Designing a minibinder against BppB

The target is BppB from Borreliaceae, possibly a single domain of the protein: MPINKIKQSNKALHLEIQRWGCYFLCLHYYVSVLKKLEFTIYDINAAYYRFLGFGHIKSNCFILNPCMILNYYGIKSSVRYESFGYFGAVNEFEISEVKIKSVDGSHFIATKEQEILYDSLDLKPRGKVFRVTSKRIFKLI

The starting design is a 73-residue minibinder: MKDPESLEGLSPELIEAMERFVKTGSKEAAEEIAKLLKESPSGEAEDKVYKFFFENGRVDIIPRLDKAIRKNR

Modelled complex:
């Protein structure tokens, strides 16, 4: 997958992406899949500055306008909150909020049903224990 | 600007346009930056350019720059 080689551990990423960028990276994962685009590290770092300037993220990568980020790349969508048991429909995709055992705060991964499509922290191969707590469901328009 | 490596590889003309854009935010300066980037395309150069405005506290003018860059692609 085009972005699947980009992880938060990559020291060439902007520091704020390394620390807080999981949702930001999940959005770019879906852009890469839906638009068949490849992103270099330079492209991702430039995107951080870009969307900070447009006001779609805060400086700590908190996502203010996820649908506006997608719209920049020509993907029109709406987003809604769903419970952990919801599975996205054929015209929807999922960004799942997970709770990592013994870790404070939230992490976000790209999922389809019970399958992990992209995880910027590689939790599963690292043997981390986590569970999905909620989902952000993006509906394509 | 305190990190000379952040501008390494950028032409004097591009740096001058960037300094003008940081001061003025003008459409003319943004378009000059976009033109110069198109003449020597590089993801690394584009990243350094955006980073410059971030580091100078001028994220507010980045949308004008981004629009100029996209127009010239």
């Amino acid at each position: 997958m085009p972005i699947n080689k980009i992880k938060q551990s990559n020291k060439a990423l902007h520091l704020e992406i390394q620390r807080w960028g999981c949702y930001f990276l999940c959005l770019h994962y879906y852009v890469s899949v839906l638009k068949k685009l490849e992103f270099t590290i330079y492209d991702i770092n430039a995107a951080y500055y870009r969307f900070l300037g447009f006001g779609h993220i805060k400086s700590n990568c908190f996502i203010l306008n996820p649908c506006m980020i997608l719209n920049y790349y020509g993907i029109k969508s709406s987003v809604r909150y769903e419970s952990f048991g919801y599975f996205g429909a054929v015209n929807e995709f999922e960004i799942s909020e997970v709770k990592i055992k013994s870790v404070d705060g939230s992490h976000f991964i790209a999922t389809k049903e019970q399958e992990i499509l992209y995880d910027s922290l590689d939790l599963k191969p690292r043997g981390k224990v986590f569970r999905v707590t909620s989902k952000r469901i993006f509906k394509l328009i | 600007m305190k990190d000379p490596e952040s501008l390494e590889g950028l032409s004097p003309e591009l740096i001058e346009a960037m300094e003008r854009f940081v001061k003025t935010g003008s459409k003319e300066a943004a378009e000059e930056i976009a033109k110069l980037l198109k003449e020597s395309p590089s993801g690394e150069a584009e990243d350094k350019v955006y980073k410059f405005f971030f580091e100078n506290g001028r994220v507010d003018i980045i949308p004008r720059l981004d629009k100029a860059i996209r127009k010239n692609r």

The site is a mostly helical surface, rich in aromatic side chains. From the binder's third helix, Glu44 and Asp47 rest against target Tyr42, while Tyr50, Lys51 and Phe54 gather around target Tyr49. The binder's fourth helix runs across target Tyr49, Arg50, Leu52, Gly53, Phe54 and Tyr72. Both chains have a Phe54.

All structures and binding effects here are computed, and only experiments could confirm them. Each round makes substitutions in the parent, the best binder so far.

What does R70Y do in the loop after the fourth helix? It is predicted to improve binding, and the variant becomes the parent. Arg70 lies against target Tyr72, whereas the tyrosine only grazes target Tyr72 and Arg50. The gains appear elsewhere: binder Glu46 forms a salt bridge with target Arg50, and binder Arg73 settles against target Tyr72. Removing a positive charge near Arg50 may matter more than adding a ring.

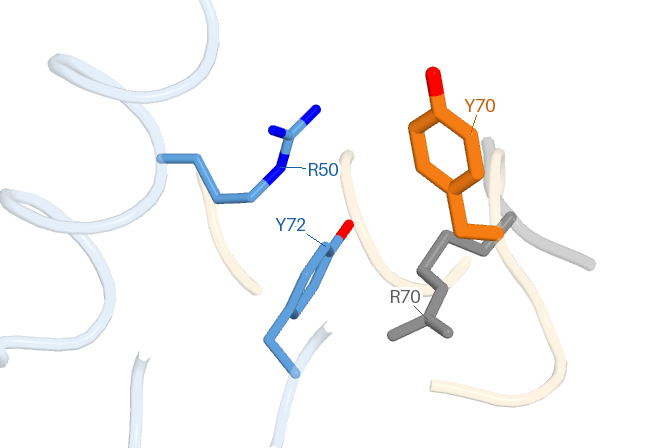
R70Y is shown with the old side chain in gray, the new one in orange, and target Arg50 and Tyr72 in blue. Here and below, any dashes link polar atoms that lie close in one sampled model; the text follows the consensus of the predictions, so the two can differ.

How do P63V and K67I fare together in the fourth helix? The modelled interface deteriorates sharply, and the parent stays. Binder Pro63 sits against target Gly53 and Phe54, and Lys67 also leans on that ring. The variant has no reliable placement on the target. Its branched side chains may fit this patch poorly, but their effects cannot be separated.

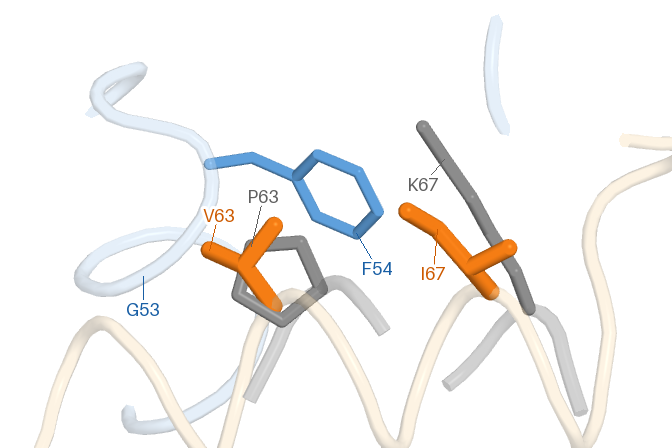
The P63V and K67I variant is laid onto the parent's pose beside target Gly53 and Phe54.

What follows from pairing I62F with D66I in the same helix? The pair is predicted to impair binding severely and is dropped. In the parent, Ile62 touches target Tyr49, while Asp66 rests on target Phe54, forms a salt bridge with Arg50 and hydrogen-bonds to Tyr72. Isoleucine can make neither polar interaction, and phenylalanine needs extra room. Either change could explain why no convincing complex emerges.

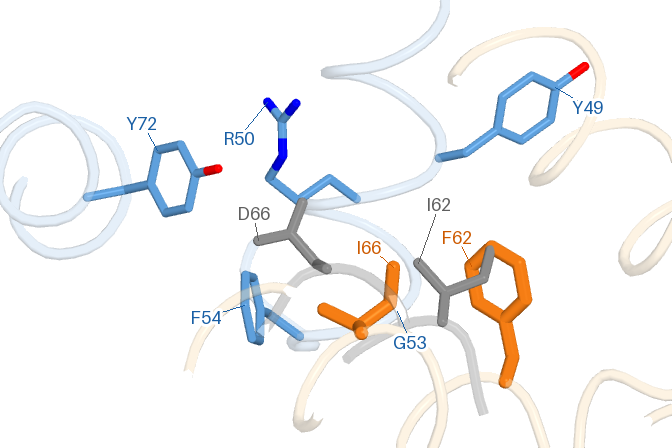
I62F and D66I appear with target Tyr49, Arg50, Gly53, Phe54 and Tyr72.

Does T24S in the first helix make a difference? Predicted binding is essentially unchanged, so the parent keeps Thr24. Serine retains the hydroxyl and gives up a methyl group, and neither residue makes lasting contact with the target.

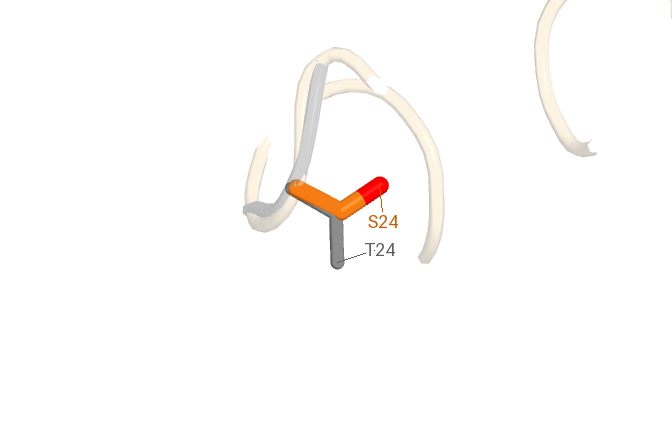
T24S is shown with no target residue near enough to draw.

What happens with E44D and K51Y in the third helix? They are computed to be strongly unfavorable and are not kept. The parent's Glu44 lies against target Tyr42 and its Lys51 against target Tyr49, but the variant cannot be positioned with confidence. Aspartate shortens the reach of one side chain, and tyrosine makes the other rigid and neutral. This round cannot tell which matters more.

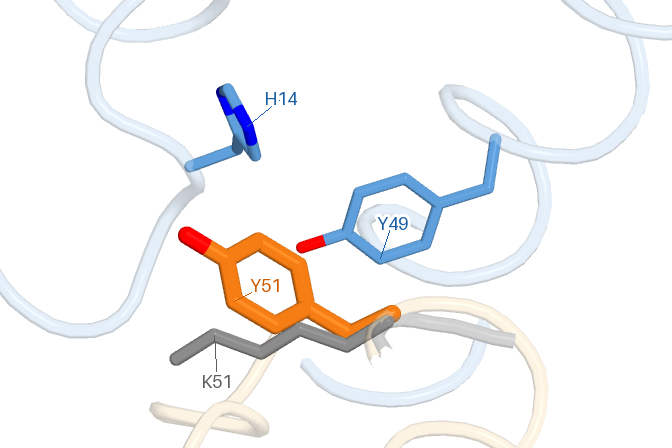
K51Y is shown near target His14 and Tyr49, with the variant laid onto the parent's pose.

How does the fourth helix respond to I62W? This substitution is predicted to diminish binding greatly, and Ile62 stays. The isoleucine fits against target Tyr49, whereas the tryptophan variant finds no dependable binding position. The large indole may be more than the space between the helices can hold.

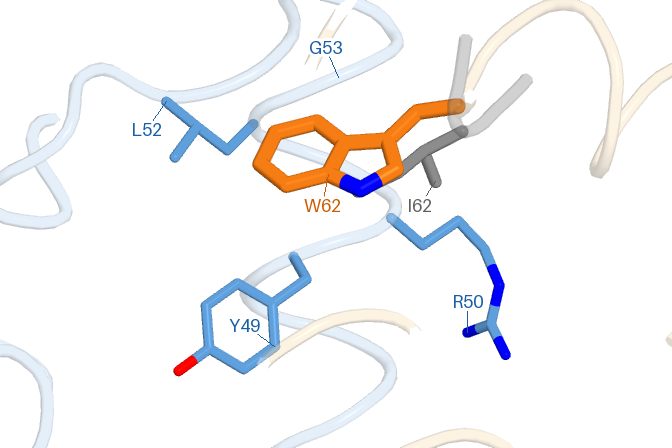
I62W is drawn among target Tyr49, Arg50, Leu52 and Gly53.

What about K67F, farther along that helix? The modelled interface deteriorates badly, leaving the parent in place. Lys67 lies against target Phe54, and although two phenyl rings can stack in principle, no trustworthy complex is predicted here. A bulky hydrophobic group may disturb how the helix sits, though there are no new contacts to confirm this.

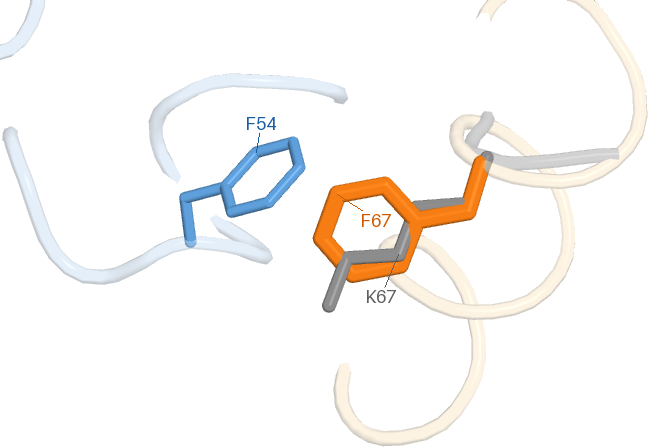
K67F is shown next to target Phe54.

What is the effect of D47M with K51R in the third helix? Together they are predicted to boost binding, and both enter the parent. Asp47 touches only target Tyr42, while Met47 extends across Tyr42, Asn45 and Ala46. Arg51 rests on target Tyr49 as the lysine did. A flexible, nonpolar methionine plausibly suits the ring and methyl group of this patch, although the pair alone cannot assign the credit.

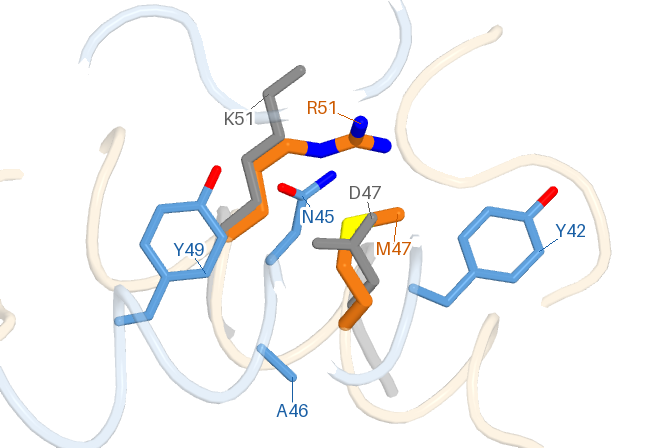
D47M and K51R appear with target Tyr42, Asn45, Ala46 and Tyr49.

How do D66K and K67M affect the fourth helix? They are computed to be highly unfavorable and are discarded. Lys66 still touches target Phe54 but loses the aspartate's salt bridge to Arg50 and hydrogen bond to Tyr72. Met67 does not maintain the old contact with target Phe54. Binder Glu46 gains a contact with target Ala46, evidently too little to compensate. Placing a positive charge near Arg50 is a likely cost, though it is not tested alone.

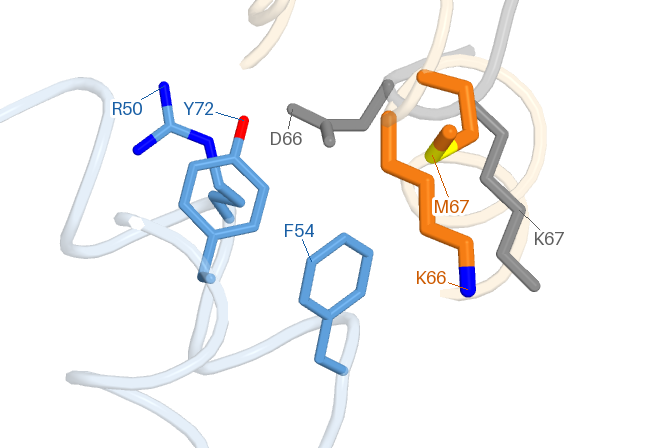
D66K and K67M are drawn with target Arg50, Phe54 and Tyr72.

What does Y50T do in the third helix? It is predicted to impair binding heavily, so Tyr50 remains. In the current parent this tyrosine spans target Ala46, Tyr49 and Arg50, in the middle of the site. With threonine the binder has no well-defined placement, probably because such a short side chain cannot cover the same surface.

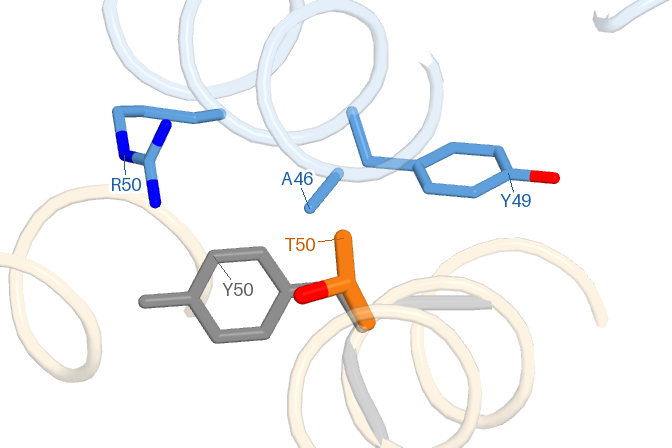
The Y50T variant is laid onto the parent's pose by target Ala46, Tyr49 and Arg50.

And what of Y50Q at the same position? The modelled interface again deteriorates steeply, and the parent is retained. Glutamine is longer than threonine and can form hydrogen bonds, yet it gives no reliable complex either. This suggests that target Ala46, Tyr49 and Arg50 favor the broad, flat face of a ring.

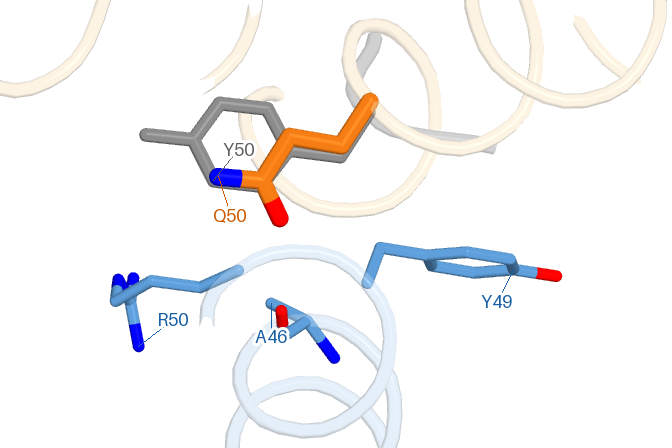
Y50Q is shown against target Ala46, Tyr49 and Arg50.

How does D66S fare in the fourth helix? It is predicted to diminish binding drastically and is set aside. Serine is polar, but lacks the charge that pairs Asp66 with target Arg50 and has less reach toward target Tyr72. The variant's position on the target is uncertain. With only one residue changed, this round points to the aspartate itself as important.

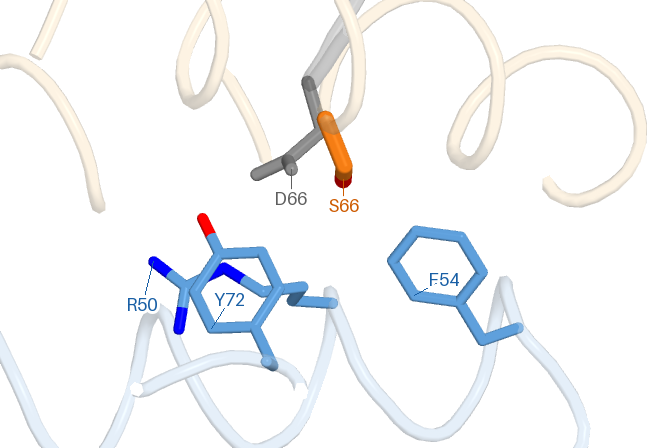
D66S appears beside target Arg50, Phe54 and Tyr72.

What happens when R51K restores the original lysine in the third helix? The change is computed to be about neutral, and the parent keeps Arg51. Both residues lie against target Tyr49, and in the variant binder Met47 reaches that ring too. Since undoing K51R costs so little, the earlier gain appears to come mainly from D47M.

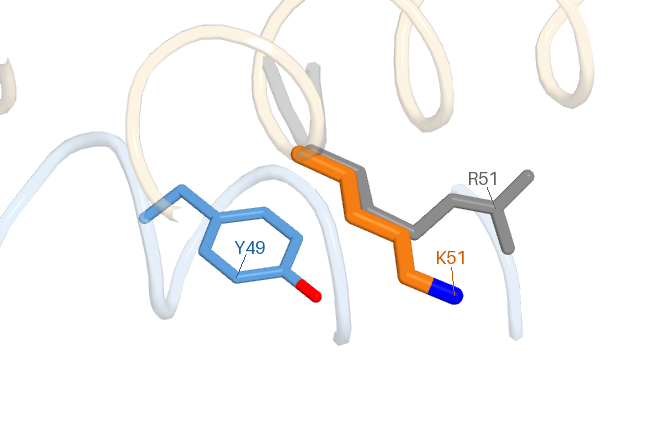
R51K is drawn next to target Tyr49.

How does R51Y compare? It is computed to be very unfavorable, and Arg51 stays. The tyrosine still touches target Tyr49, so the contacts do not explain the loss. The similar results for lysine and arginine suggest that this position prefers a flexible, positively charged side chain.

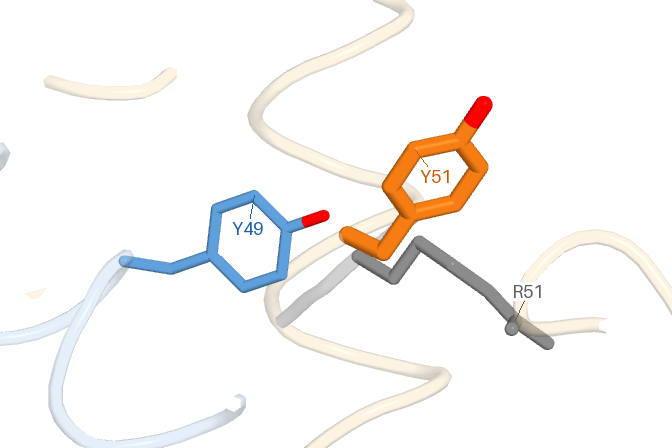
R51Y is shown alongside target Tyr49.

What does I62L change in the fourth helix? It is predicted to impair binding markedly and is not adopted. Ile62 sits against target Tyr49, while leucine only brushes target Tyr49, Gly53 and Phe54. Binder Lys67 also loses its contact with target Phe54. The two side chains are isomers, so the position of the branch seems to matter for seating this helix.

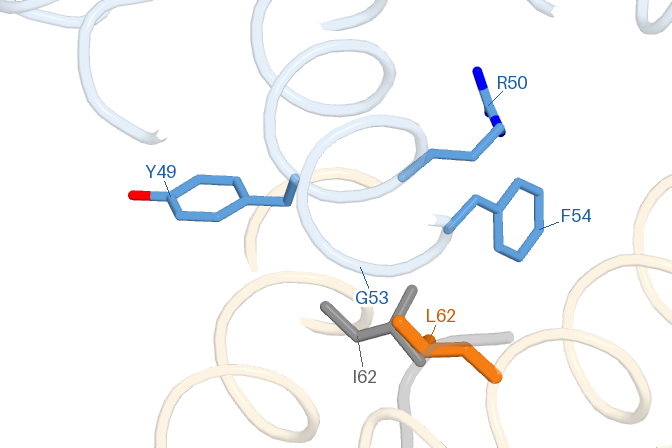
I62L appears among target Tyr49, Arg50, Gly53 and Phe54.

What comes of K67S in the same helix? Predicted binding holds roughly steady, and Lys67 is retained. Serine only skims target Phe54, where the lysine makes fuller contact. That contact therefore seems dispensable, and the loss with K67F more likely reflects the added ring than the missing lysine.

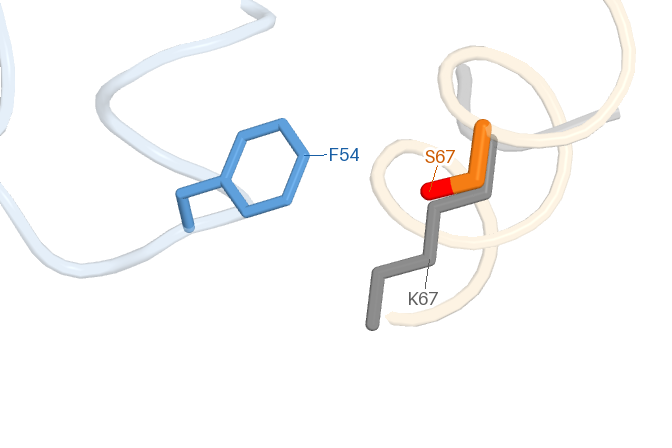
K67S is drawn beside target Phe54.

How does the binder respond to I62E? The modelled interface deteriorates severely, and the parent stands. No credible complex remains once a carboxylate replaces the hydrocarbon against target Tyr49. Burying a charge is probably costly here, and the other variants at position 62 suggest that shape counts as well.

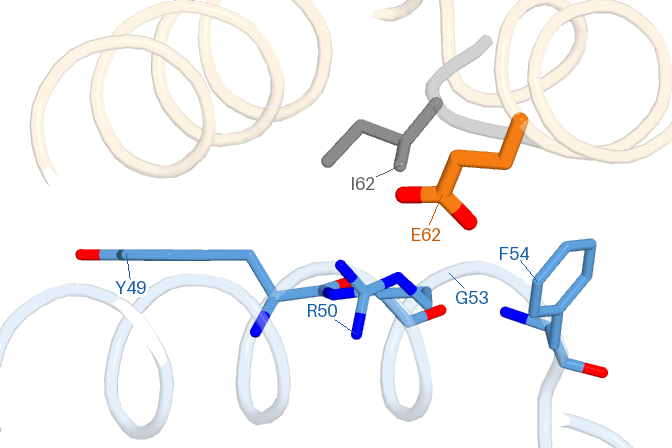
I62E is shown with target Tyr49, Arg50, Gly53 and Phe54.

Does V22A in the first helix make a difference? It is predicted to improve binding and is carried into the parent. Neither valine nor alanine holds a contact with the target, but binder Glu44 gains a hydrogen bond to target Tyr42. The smaller residue may let the binder's helices settle differently, though the contacts do not reveal how.

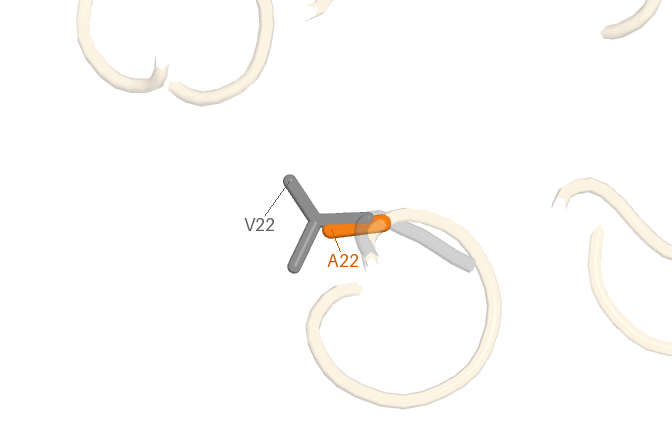
V22A is shown with no target residue close enough to include.

What results from E44Y in the third helix with V59L in the fourth? The pair is predicted to diminish binding substantially, and neither is kept. Tyr44 still rests on target Tyr42, but its hydrogen bond goes to the backbone of target Ala12 instead. Leu59 gives up the valine's contact with target Leu52 and only grazes Gly53, while binder Lys67 parts from target Phe54. The binder may have shifted, and either substitution could be responsible.

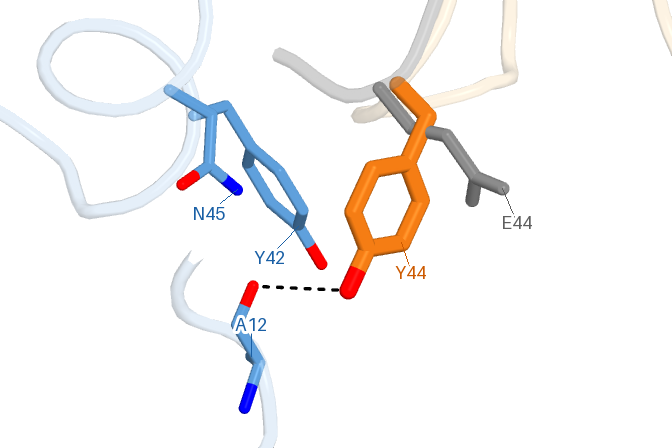
E44Y is shown near target Ala12, Tyr42 and Asn45, with the parent laid onto the variant's pose.

The best design overall carries V22A, D47M, K51R and R70Y. Its interface is modelled with confidence, and it is predicted to bind far better than the starting design.

Its sequence is: MKDPESLEGLSPELIEAMERFAKTGSKEAAEEIAKLLKESPSGEAEMKVYRFFFENGRVDIIPRLDKAIYKNR

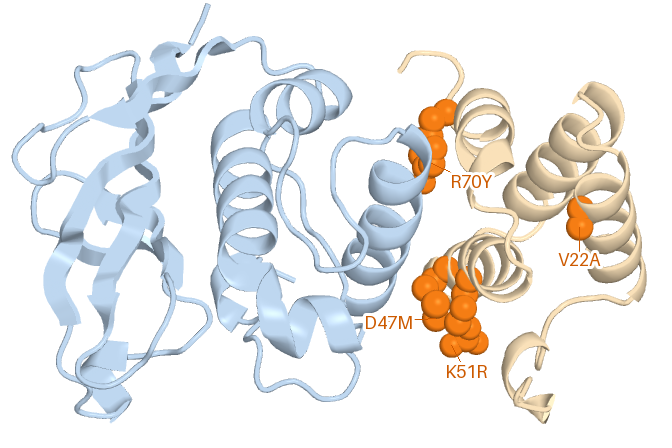
The whole final complex has the target in pale blue and the binder in pale orange, with orange spheres marking side chains that differ from the start.

For this target, the predictions favor a binder that covers the aromatic surface closely and offers negative charge to target Arg50. On the binder's third helix, that means a flexible nonpolar residue such as Met47 over target Tyr42, Asn45 and Ala46, the ring of Tyr50 against target Tyr49 and Arg50, and lysine or arginine at position 51. Binder Glu44 hydrogen-bonds to target Tyr42, and binder Glu46 pairs with target Arg50. On the fourth helix, the clearest preferences are isoleucine at 62, against target Tyr49, and aspartate at 66, linking target Arg50 and Tyr72.

Binder Phe54, Val59 and Pro63 complete the nonpolar contact, although none is tested alone. Alanine at 22 and tyrosine at 70 are favored, apparently through indirect effects, and position 67 accepts lysine or serine. The predictions argue against replacing Asp66, trading Tyr50 for a smaller polar residue, altering the shape or charge of Ile62, or placing aromatic rings at binder positions 51, 62 and 67, even though target rings lie close by.